The starting design is an antibody Fv that sits against a nuclease domain from Methanolobus, the target, annotated as Phage-Barnase-EndoU-ColicinE5/D-RelE like nuclease 3.

Target sequence: MKDMDIYTFGKILSEIKIDDIEESDHFIDRDRVRLRMGIENLYVFINRNTPVAILKQSTGKFKVMYEYSKEYDLSIVFSVKQRNPLKLILVTCFKEYSKERIR

Starting design: VH: EVQLQQSGGELAKPGASVKMSCKSSGYTSTKYPIHWAKQAAGAGLEWIGYINPNTGKTAYNAAFKGKATLAADKSSSTAYMAAAALTSEDSAVYYCARDYRNSLDYWGQGTTLTVSS VL: DVLMTQAPLTLPVSLGDQASISCRSSQALLDPLGENSLEWYLQKPGQSPALLIYKASNRASGVPDRFSGSGSGTDFTLKISRVEAEDLGVYYCFQGVYLNLTFGGGTKLEIK

Co-folded model of the target and the binder:
Amino acid sequence: MKDMDIYTFGKILSEIKIDDIEESDHFIDRDRVRLRMGIENLYVFINRNTPVAILKQSTGKFKVMYEYSKEYDLSIVFSVKQRNPLKLILVTCFKEYSKERIR
Amino acid sequence: EVQLQQSGGELAKPGASVKMSCKSSGYTSTKYPIHWAKQAAGAGLEWIGYINPNTGKTAYNAAFKGKATLAADKSSSTAYMAAAALTSEDSAVYYCARDYRNSLDYWGQGTTLTVSS
Amino acid sequence: DVLMTQAPLTLPVSLGDQASISCRSSQALLDPLGENSLEWYLQKPGQSPALLIYKASNRASGVPDRFSGSGSGTDFTLKISRVEAEDLGVYYCFQGVYLNLTFGGGTKLEIK
């Protein structure tokens, strides 16, 4: 798979469809209710929001940061499983202080 | 101060089309989506859809697919809603609202559409 | 589609009364962090809707503390501890977490 930069990932994310997202086994095991709210809620959240930052963590793995509140961002970590057809693995999501983003 | 200024009221004949606008000021308009809602006289609020002005991405209430079309012009900080094939059932007040941190925190003043018979 | 059911449809009160408005959803309204994502809006006569409560229990800026939201899962309540004349209008609950974002049918708060 070709190494993807954050700008290409940002464009992919802006065009994402609900069927492009899969949950990881780690995500399911951590929170028994995350599965029910993690895909559809996540898709709607992504669609309604513009990232304030995208960080490449490793080849095919990206942390996307969104405003959540005055003090916190919502961070979502994706792993790109494949591009054609597009499949993104939801690895985890969590809140973190927005000042960690140097903002 | 955040403002959403909607275009003036419209009179239309059945079968016509209209396009109404929602101009944003007081914030970076490309950061936050604009939602649209319909309220017929004496009725409740009905969600039409939203547009992310940064990406152009939209989502629609299934009931308004084919009726409503949402667009945004980044350079003028203006969102638009067009409605086609108008009937008297489309007569309503139409609101736009800013989606800030996943709540609709500012609303426009509304645009009244009257479709005559 | 998520069904949003409000009760009562009309709530007659005297000024100074406590008022309680119910919103029930057909599915749990959880955001990606597992927080309850239900909003309340007030539309005063002749005005646009205005945000009162977000994330089920947080008052929007400028909203008096006599308004409180509570609930989780599928059952949510808006309470007004002492109704004032400026509180009259139609209250809507709203969910924005599932496709076909949905308002409740509304509850009209009015003088008896």

Binder residues carry the prefix H: or L: for heavy or light chain and are numbered sequentially along each chain; target residues have no prefix. All structures and binding changes here are computational predictions rather than observations.

Both CDR3 loops meet the target helix bearing Arg48, which forms a salt bridge with H:Asp99. H:Lys31 and H:Arg101 pair with Glu67 on a strand, while the tip of CDR-L1 rests on a largely hydrophobic patch around Tyr68, Leu74 and Phe94.

The first step puts threonine in place of H:Pro33, in CDR-H1, and gives a better predicted binder. Proline only packs against Arg48. Threonine keeps that packing and adds a hydrogen bond to the Arg48 backbone, which proline has no donor to make. This probably outweighs a lost bond between H:Tyr50 and Asn47. The mutation is carried forward.

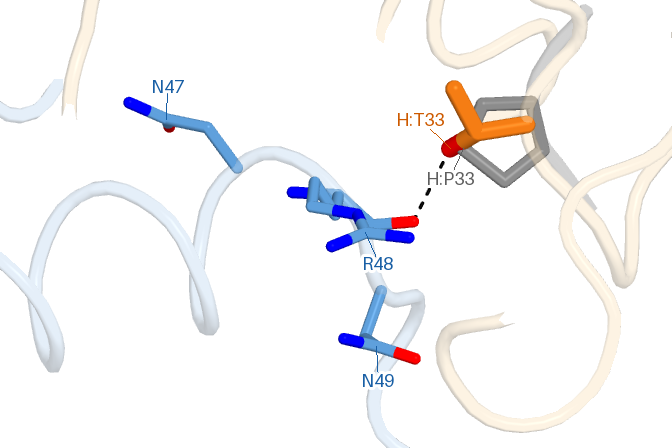
Threonine in place of H:Pro33 beside Asn47, Arg48 and Asn49, with the old side chain gray, the new one orange and target residues blue. In every panel, a dashed line is a polar contact in that particular model; only those that persist from model to model count as bonds in the text.

Next come aspartate in place of H:Tyr50, histidine in place of H:Lys57 and phenylalanine in place of H:Asn102. This is a far poorer predicted binder than the best design so far. The short aspartate loses tyrosine's packing on Asn47 and Arg48, and phenylalanine cannot keep the hydrogen bond to Asn49. Histidine still bonds to the Ile16 backbone, so the other two mutations are likelier causes.

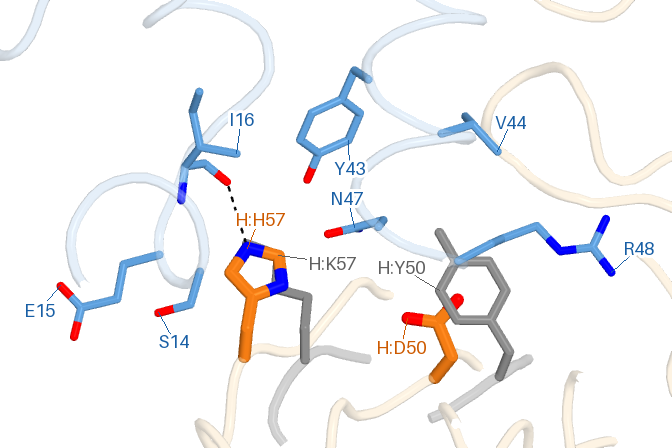
Histidine at H:57 and aspartate at H:50, with Ile16, Asn47 and Arg48.

Glutamate in place of H:Asp99, in CDR-H3, yields a poorer predicted binder. The salt bridge to Arg48 survives, but H:Lys31 and H:Arg101 both lose theirs to Glu67. In this setting, the longer side chain may shift the neighboring loops.

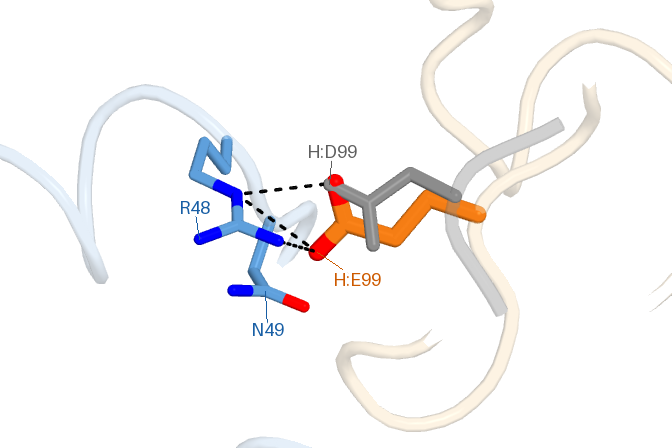
Glutamate at H:99 near Arg48 and Asn49.

With asparagine in place of H:Ser103, phenylalanine in place of L:Leu33 and tryptophan in place of L:Tyr98, the design is a poorer predicted binder. The larger aromatics touch the same residues as their predecessors, and H:103 still only grazes Arg48. Extra bulk finds no new partners, while H:Lys31 loses its salt bridge.

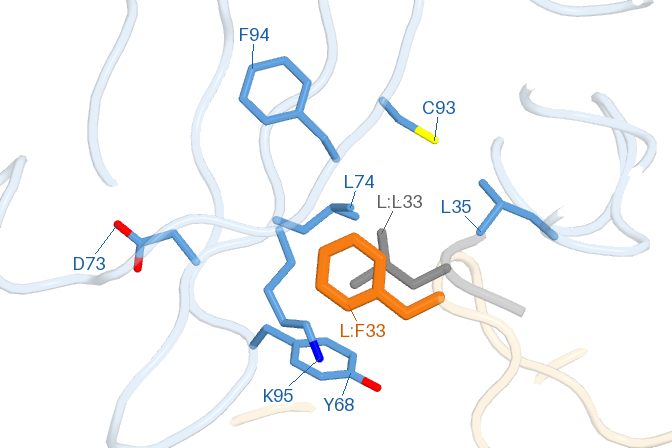
Phenylalanine at L:33 among Tyr68, Leu74, Phe94 and Lys95.

Asparagine in place of H:Lys31, leucine in place of H:Asn54 and serine in place of L:Asn36 make a comparable predicted binder. The salt bridge from H:31 to Glu67 disappears and H:54 loosens on Thr50, while L:36 has no lasting contact either way. That bridge may be dispensable, or new packing of L:Leu33 on Cys93 may compensate. The mutations are not kept.

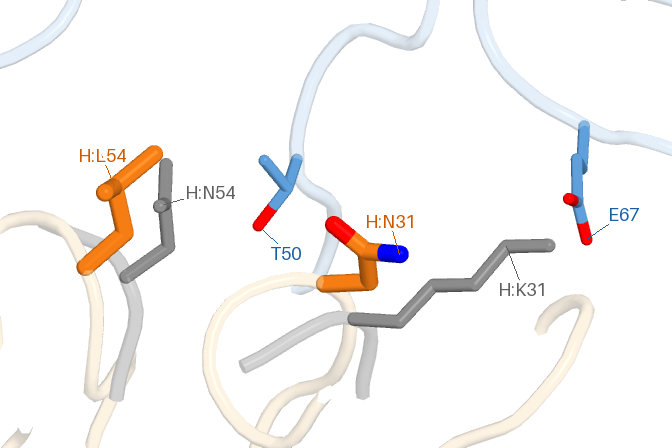
Asparagine at H:31 and leucine at H:54, with Thr50 and Glu67.

The next step combines arginine in place of H:Lys31, glutamate in place of H:Asp99 and arginine in place of H:Tyr100, producing a better predicted binder. H:Tyr100 had no stable contact, whereas arginine there packs on Glu67 and pairs with its charge. H:Arg31 leaves Glu67 to bond with the Pro51 backbone, and H:Glu99 holds Arg48. Since the glutamate was unfavorable alone, the arginines plausibly supply the gain or change its surroundings. All three are carried forward.

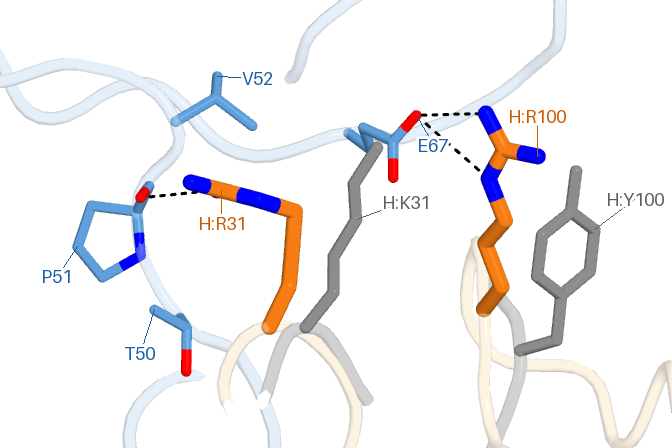
Arginines at H:31 and H:100, with Thr50, Pro51 and Glu67.

A better predicted binder also results from histidine in place of H:Asn54, tyrosine in place of L:Leu33 and serine in place of L:Leu101. Tyrosine gives up Tyr68 but reaches Ile28 and Arg30 while keeping the rest of the patch; a ring with a polar tip may suit this mixed surface. Next door, L:Pro32 gains a backbone hydrogen bond to His26 and packing on Ile76. Histidine packs on Thr50 as asparagine did, and serine makes no sustained contact. The contacts point to tyrosine, but its share is not isolated. All three join the best design so far.

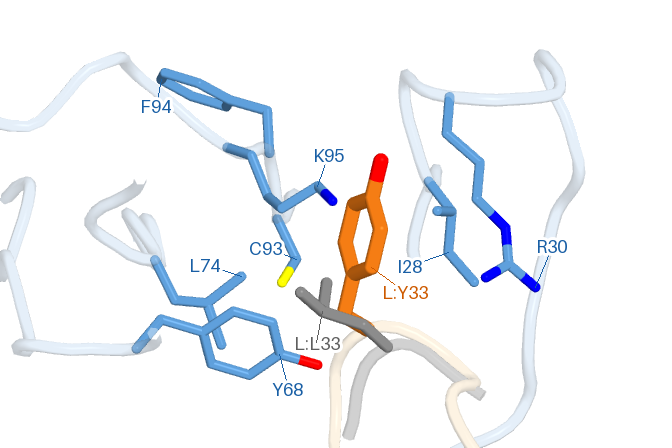
Tyrosine at L:33 with Ile28, Arg30, Leu74 and Phe94.

Phenylalanine in place of H:Tyr32, asparagine in place of L:Gly34 and leucine in place of L:Gly96 give a poorer predicted binder. Without the hydroxyl, H:32 loses its hydrogen bond to Glu67. The backbone bond from L:34 to Arg30 also goes, perhaps because it needs a conformation that glycine adopts easily. Leucine adds packing on Arg48, apparently too little to compensate.

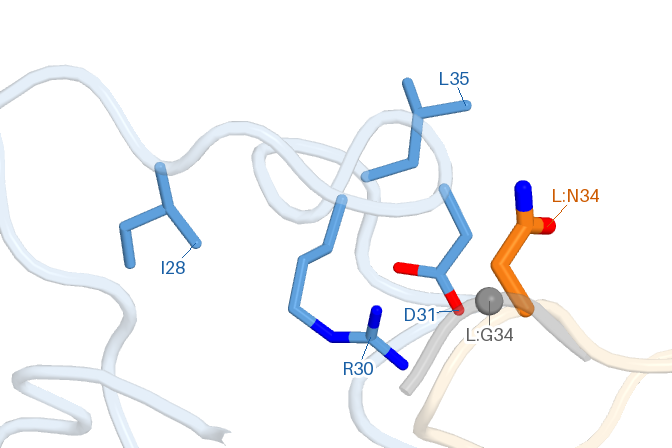
Asparagine at L:34 near Ile28, Arg30 and Leu35.

Serine in place of H:Arg100, on its own, makes a poorer predicted binder. Short and neutral, it gives up the salt bridge and barely reaches Glu67. H:Arg101 also loses its bond to the Ser69 backbone, and L:Pro32 lets go of His26 and Ile76. This single mutation supports the value of a long, positive side chain here.

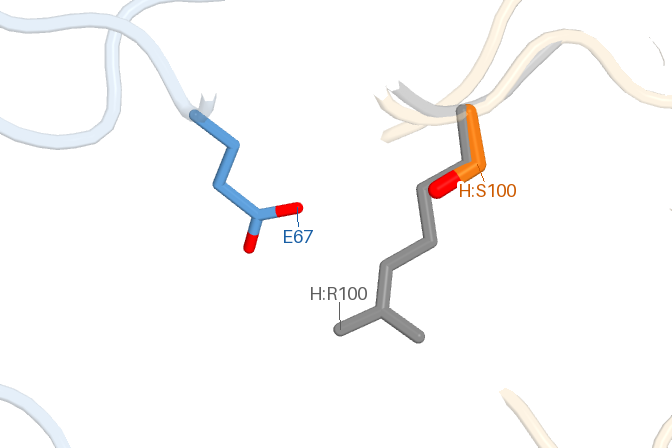
Serine at H:100 with Glu67.

Isoleucine in place of H:Arg100, threonine in place of L:Leu30 and phenylalanine in place of L:Tyr33 leave a far poorer predicted binder. Isoleucine cannot pair with Glu67, and phenylalanine trades Ile28, Arg30 and Cys93 for Leu35 and Tyr68. L:30 is marginal before and after. Disturbing both the charged site and the patch may explain the size of the drop.

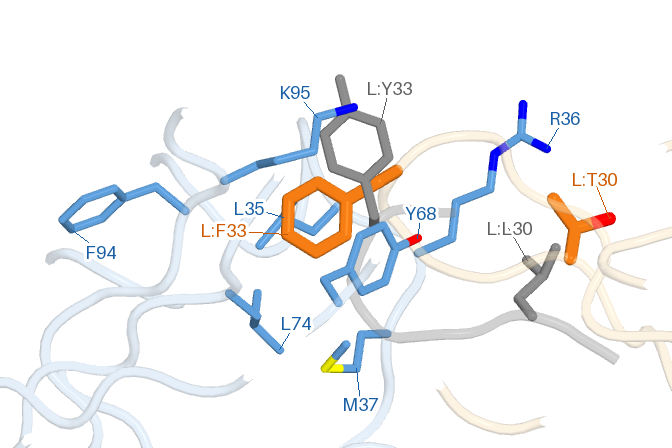
Phenylalanine at L:33 and threonine at L:30 near Leu35, Arg36 and Tyr68, with the old binder overlaid on the new pose.

With asparagine in place of H:Thr55, valine in place of H:Arg101 and leucine in place of L:Asp31, the result is a far poorer predicted binder. H:55 still packs on Ser14. Valine touches Glu67 and Tyr68 but loses the salt bridge and the Ser69 backbone bond, and leucine forfeits aspartate's hydrogen bond to Tyr68. Packing alone seems a weak substitute for these polar links.

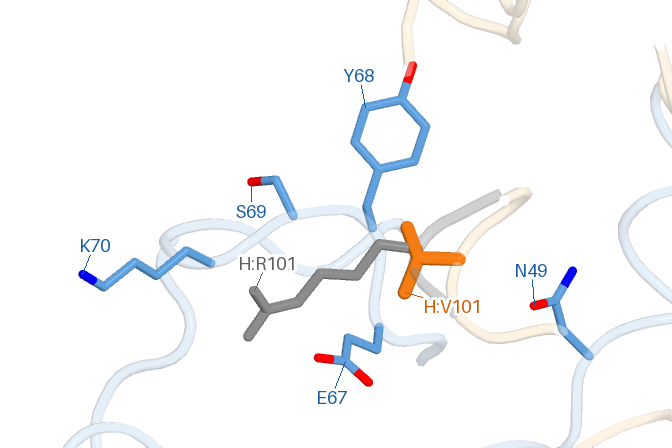
Valine at H:101 beside Glu67, Tyr68, Ser69 and Lys70.

Arginine in place of H:Lys57, tryptophan in place of H:Asn102 and glutamate in place of L:Gly34 make a far poorer predicted binder. Arginine adds hydrogen bonds to Ser14 and Tyr43, but tryptophan exchanges the Asn49 bond for packing on Phe45, and L:34 moves from Arg30 to Leu35 and Arg36. Both aromatics tried at H:102 accompany large drops, suggesting a preference for a small polar residue, though neither is tested alone.

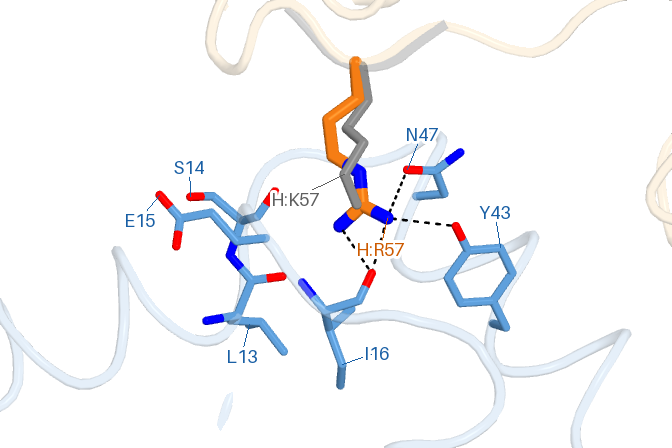
Arginine at H:57 with Ser14, Ile16, Tyr43 and Asn47.

Another step brings asparagine in place of H:Arg31, leucine in place of L:Tyr33 and glutamate in place of L:Leu99, and gives a poorer predicted binder. Asparagine loses the backbone bonds to Thr50 and Pro51, and leucine falls short of Ile28 and Arg30. Glutamate abandons the packing on Glu40, Tyr43 and Val44, possibly repelled by Glu40.

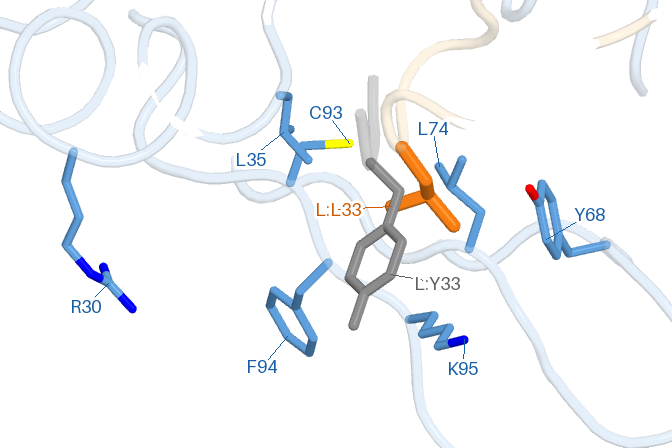
Leucine at L:33 with Arg30, Tyr68, Leu74 and Phe94.

Proline in place of H:Thr33, leucine in place of L:Tyr33 and alanine in place of L:Leu99 form a poorer predicted binder too. The two reversions remove the bond to the Arg48 backbone and the reach to Ile28 and Arg30. Alanine only brushes Val44, so L:99 may need hydrophobic bulk as well as freedom from negative charge.

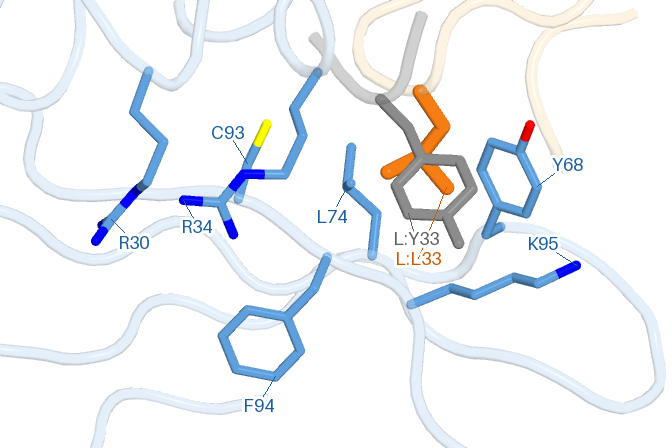
Leucine at L:33 amid Tyr68, Leu74, Cys93 and Phe94.

Asparagine in place of H:Arg101, with nothing else changed, is a poorer predicted binder. Arginine lies along the stretch from Glu67 to Lys70, making a salt bridge and a backbone bond, whereas asparagine only packs on Tyr68. As with valine, the missing length and charge probably matter.

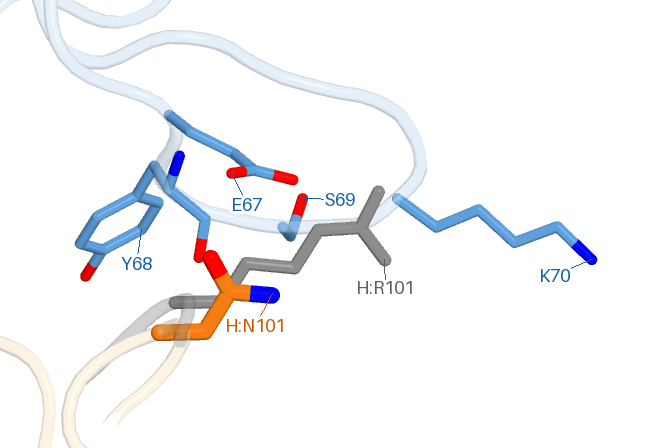
Asparagine at H:101 with Glu67, Tyr68, Ser69 and Lys70.

The best design overall comes from the seventh step and is a far better predicted binder than the start, with a confidently modelled interface. It carries H:Arg31, H:Thr33, H:His54, H:Glu99, H:Arg100, L:Tyr33 and L:Ser101.

Final design: VH: EVQLQQSGGELAKPGASVKMSCKSSGYTSTRYTIHWAKQAAGAGLEWIGYINPHTGKTAYNAAFKGKATLAADKSSSTAYMAAAALTSEDSAVYYCARERRNSLDYWGQGTTLTVSS VL: DVLMTQAPLTLPVSLGDQASISCRSSQALLDPYGENSLEWYLQKPGQSPALLIYKASNRASGVPDRFSGSGSGTDFTLKISRVEAEDLGVYYCFQGVYLNSTFGGGTKLEIK

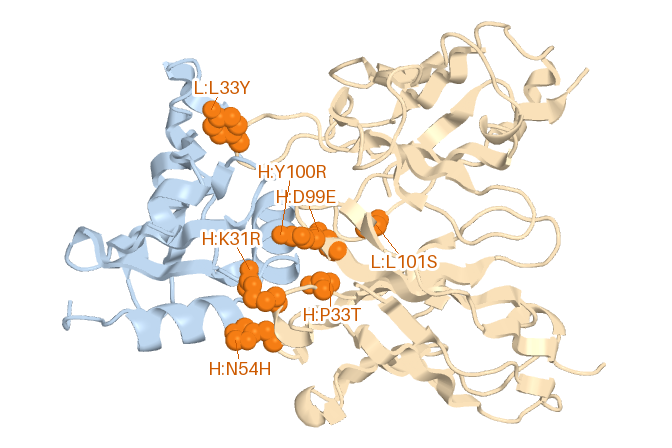
The final complex, target in pale blue and binder in pale orange, with side chains that differ from the start as orange spheres.

For this target, the predictions favor long, positive side chains at H:100 and H:101 facing Glu67, and threonine at H:33 bonding to the Arg48 backbone; single mutations support all three. Arg48 also pairs with an acid at H:99, although glutamate succeeds only alongside the new arginines.

Less directly, they favor tyrosine at L:33 spanning the patch from Ile28 to Phe94, leucine at L:99 and tyrosine at H:50 against the helix, and glycine at L:34. Hydrogen-bonding side chains appear useful at H:31 for the Thr50 and Pro51 backbone, H:32 for Glu67, H:102 for Asn49 and L:31 for Tyr68. The changes to avoid are shortening or neutralizing the CDR-H3 arginines, trading those hydrogen bonds for hydrophobic packing, and adding bulk that reaches nothing new.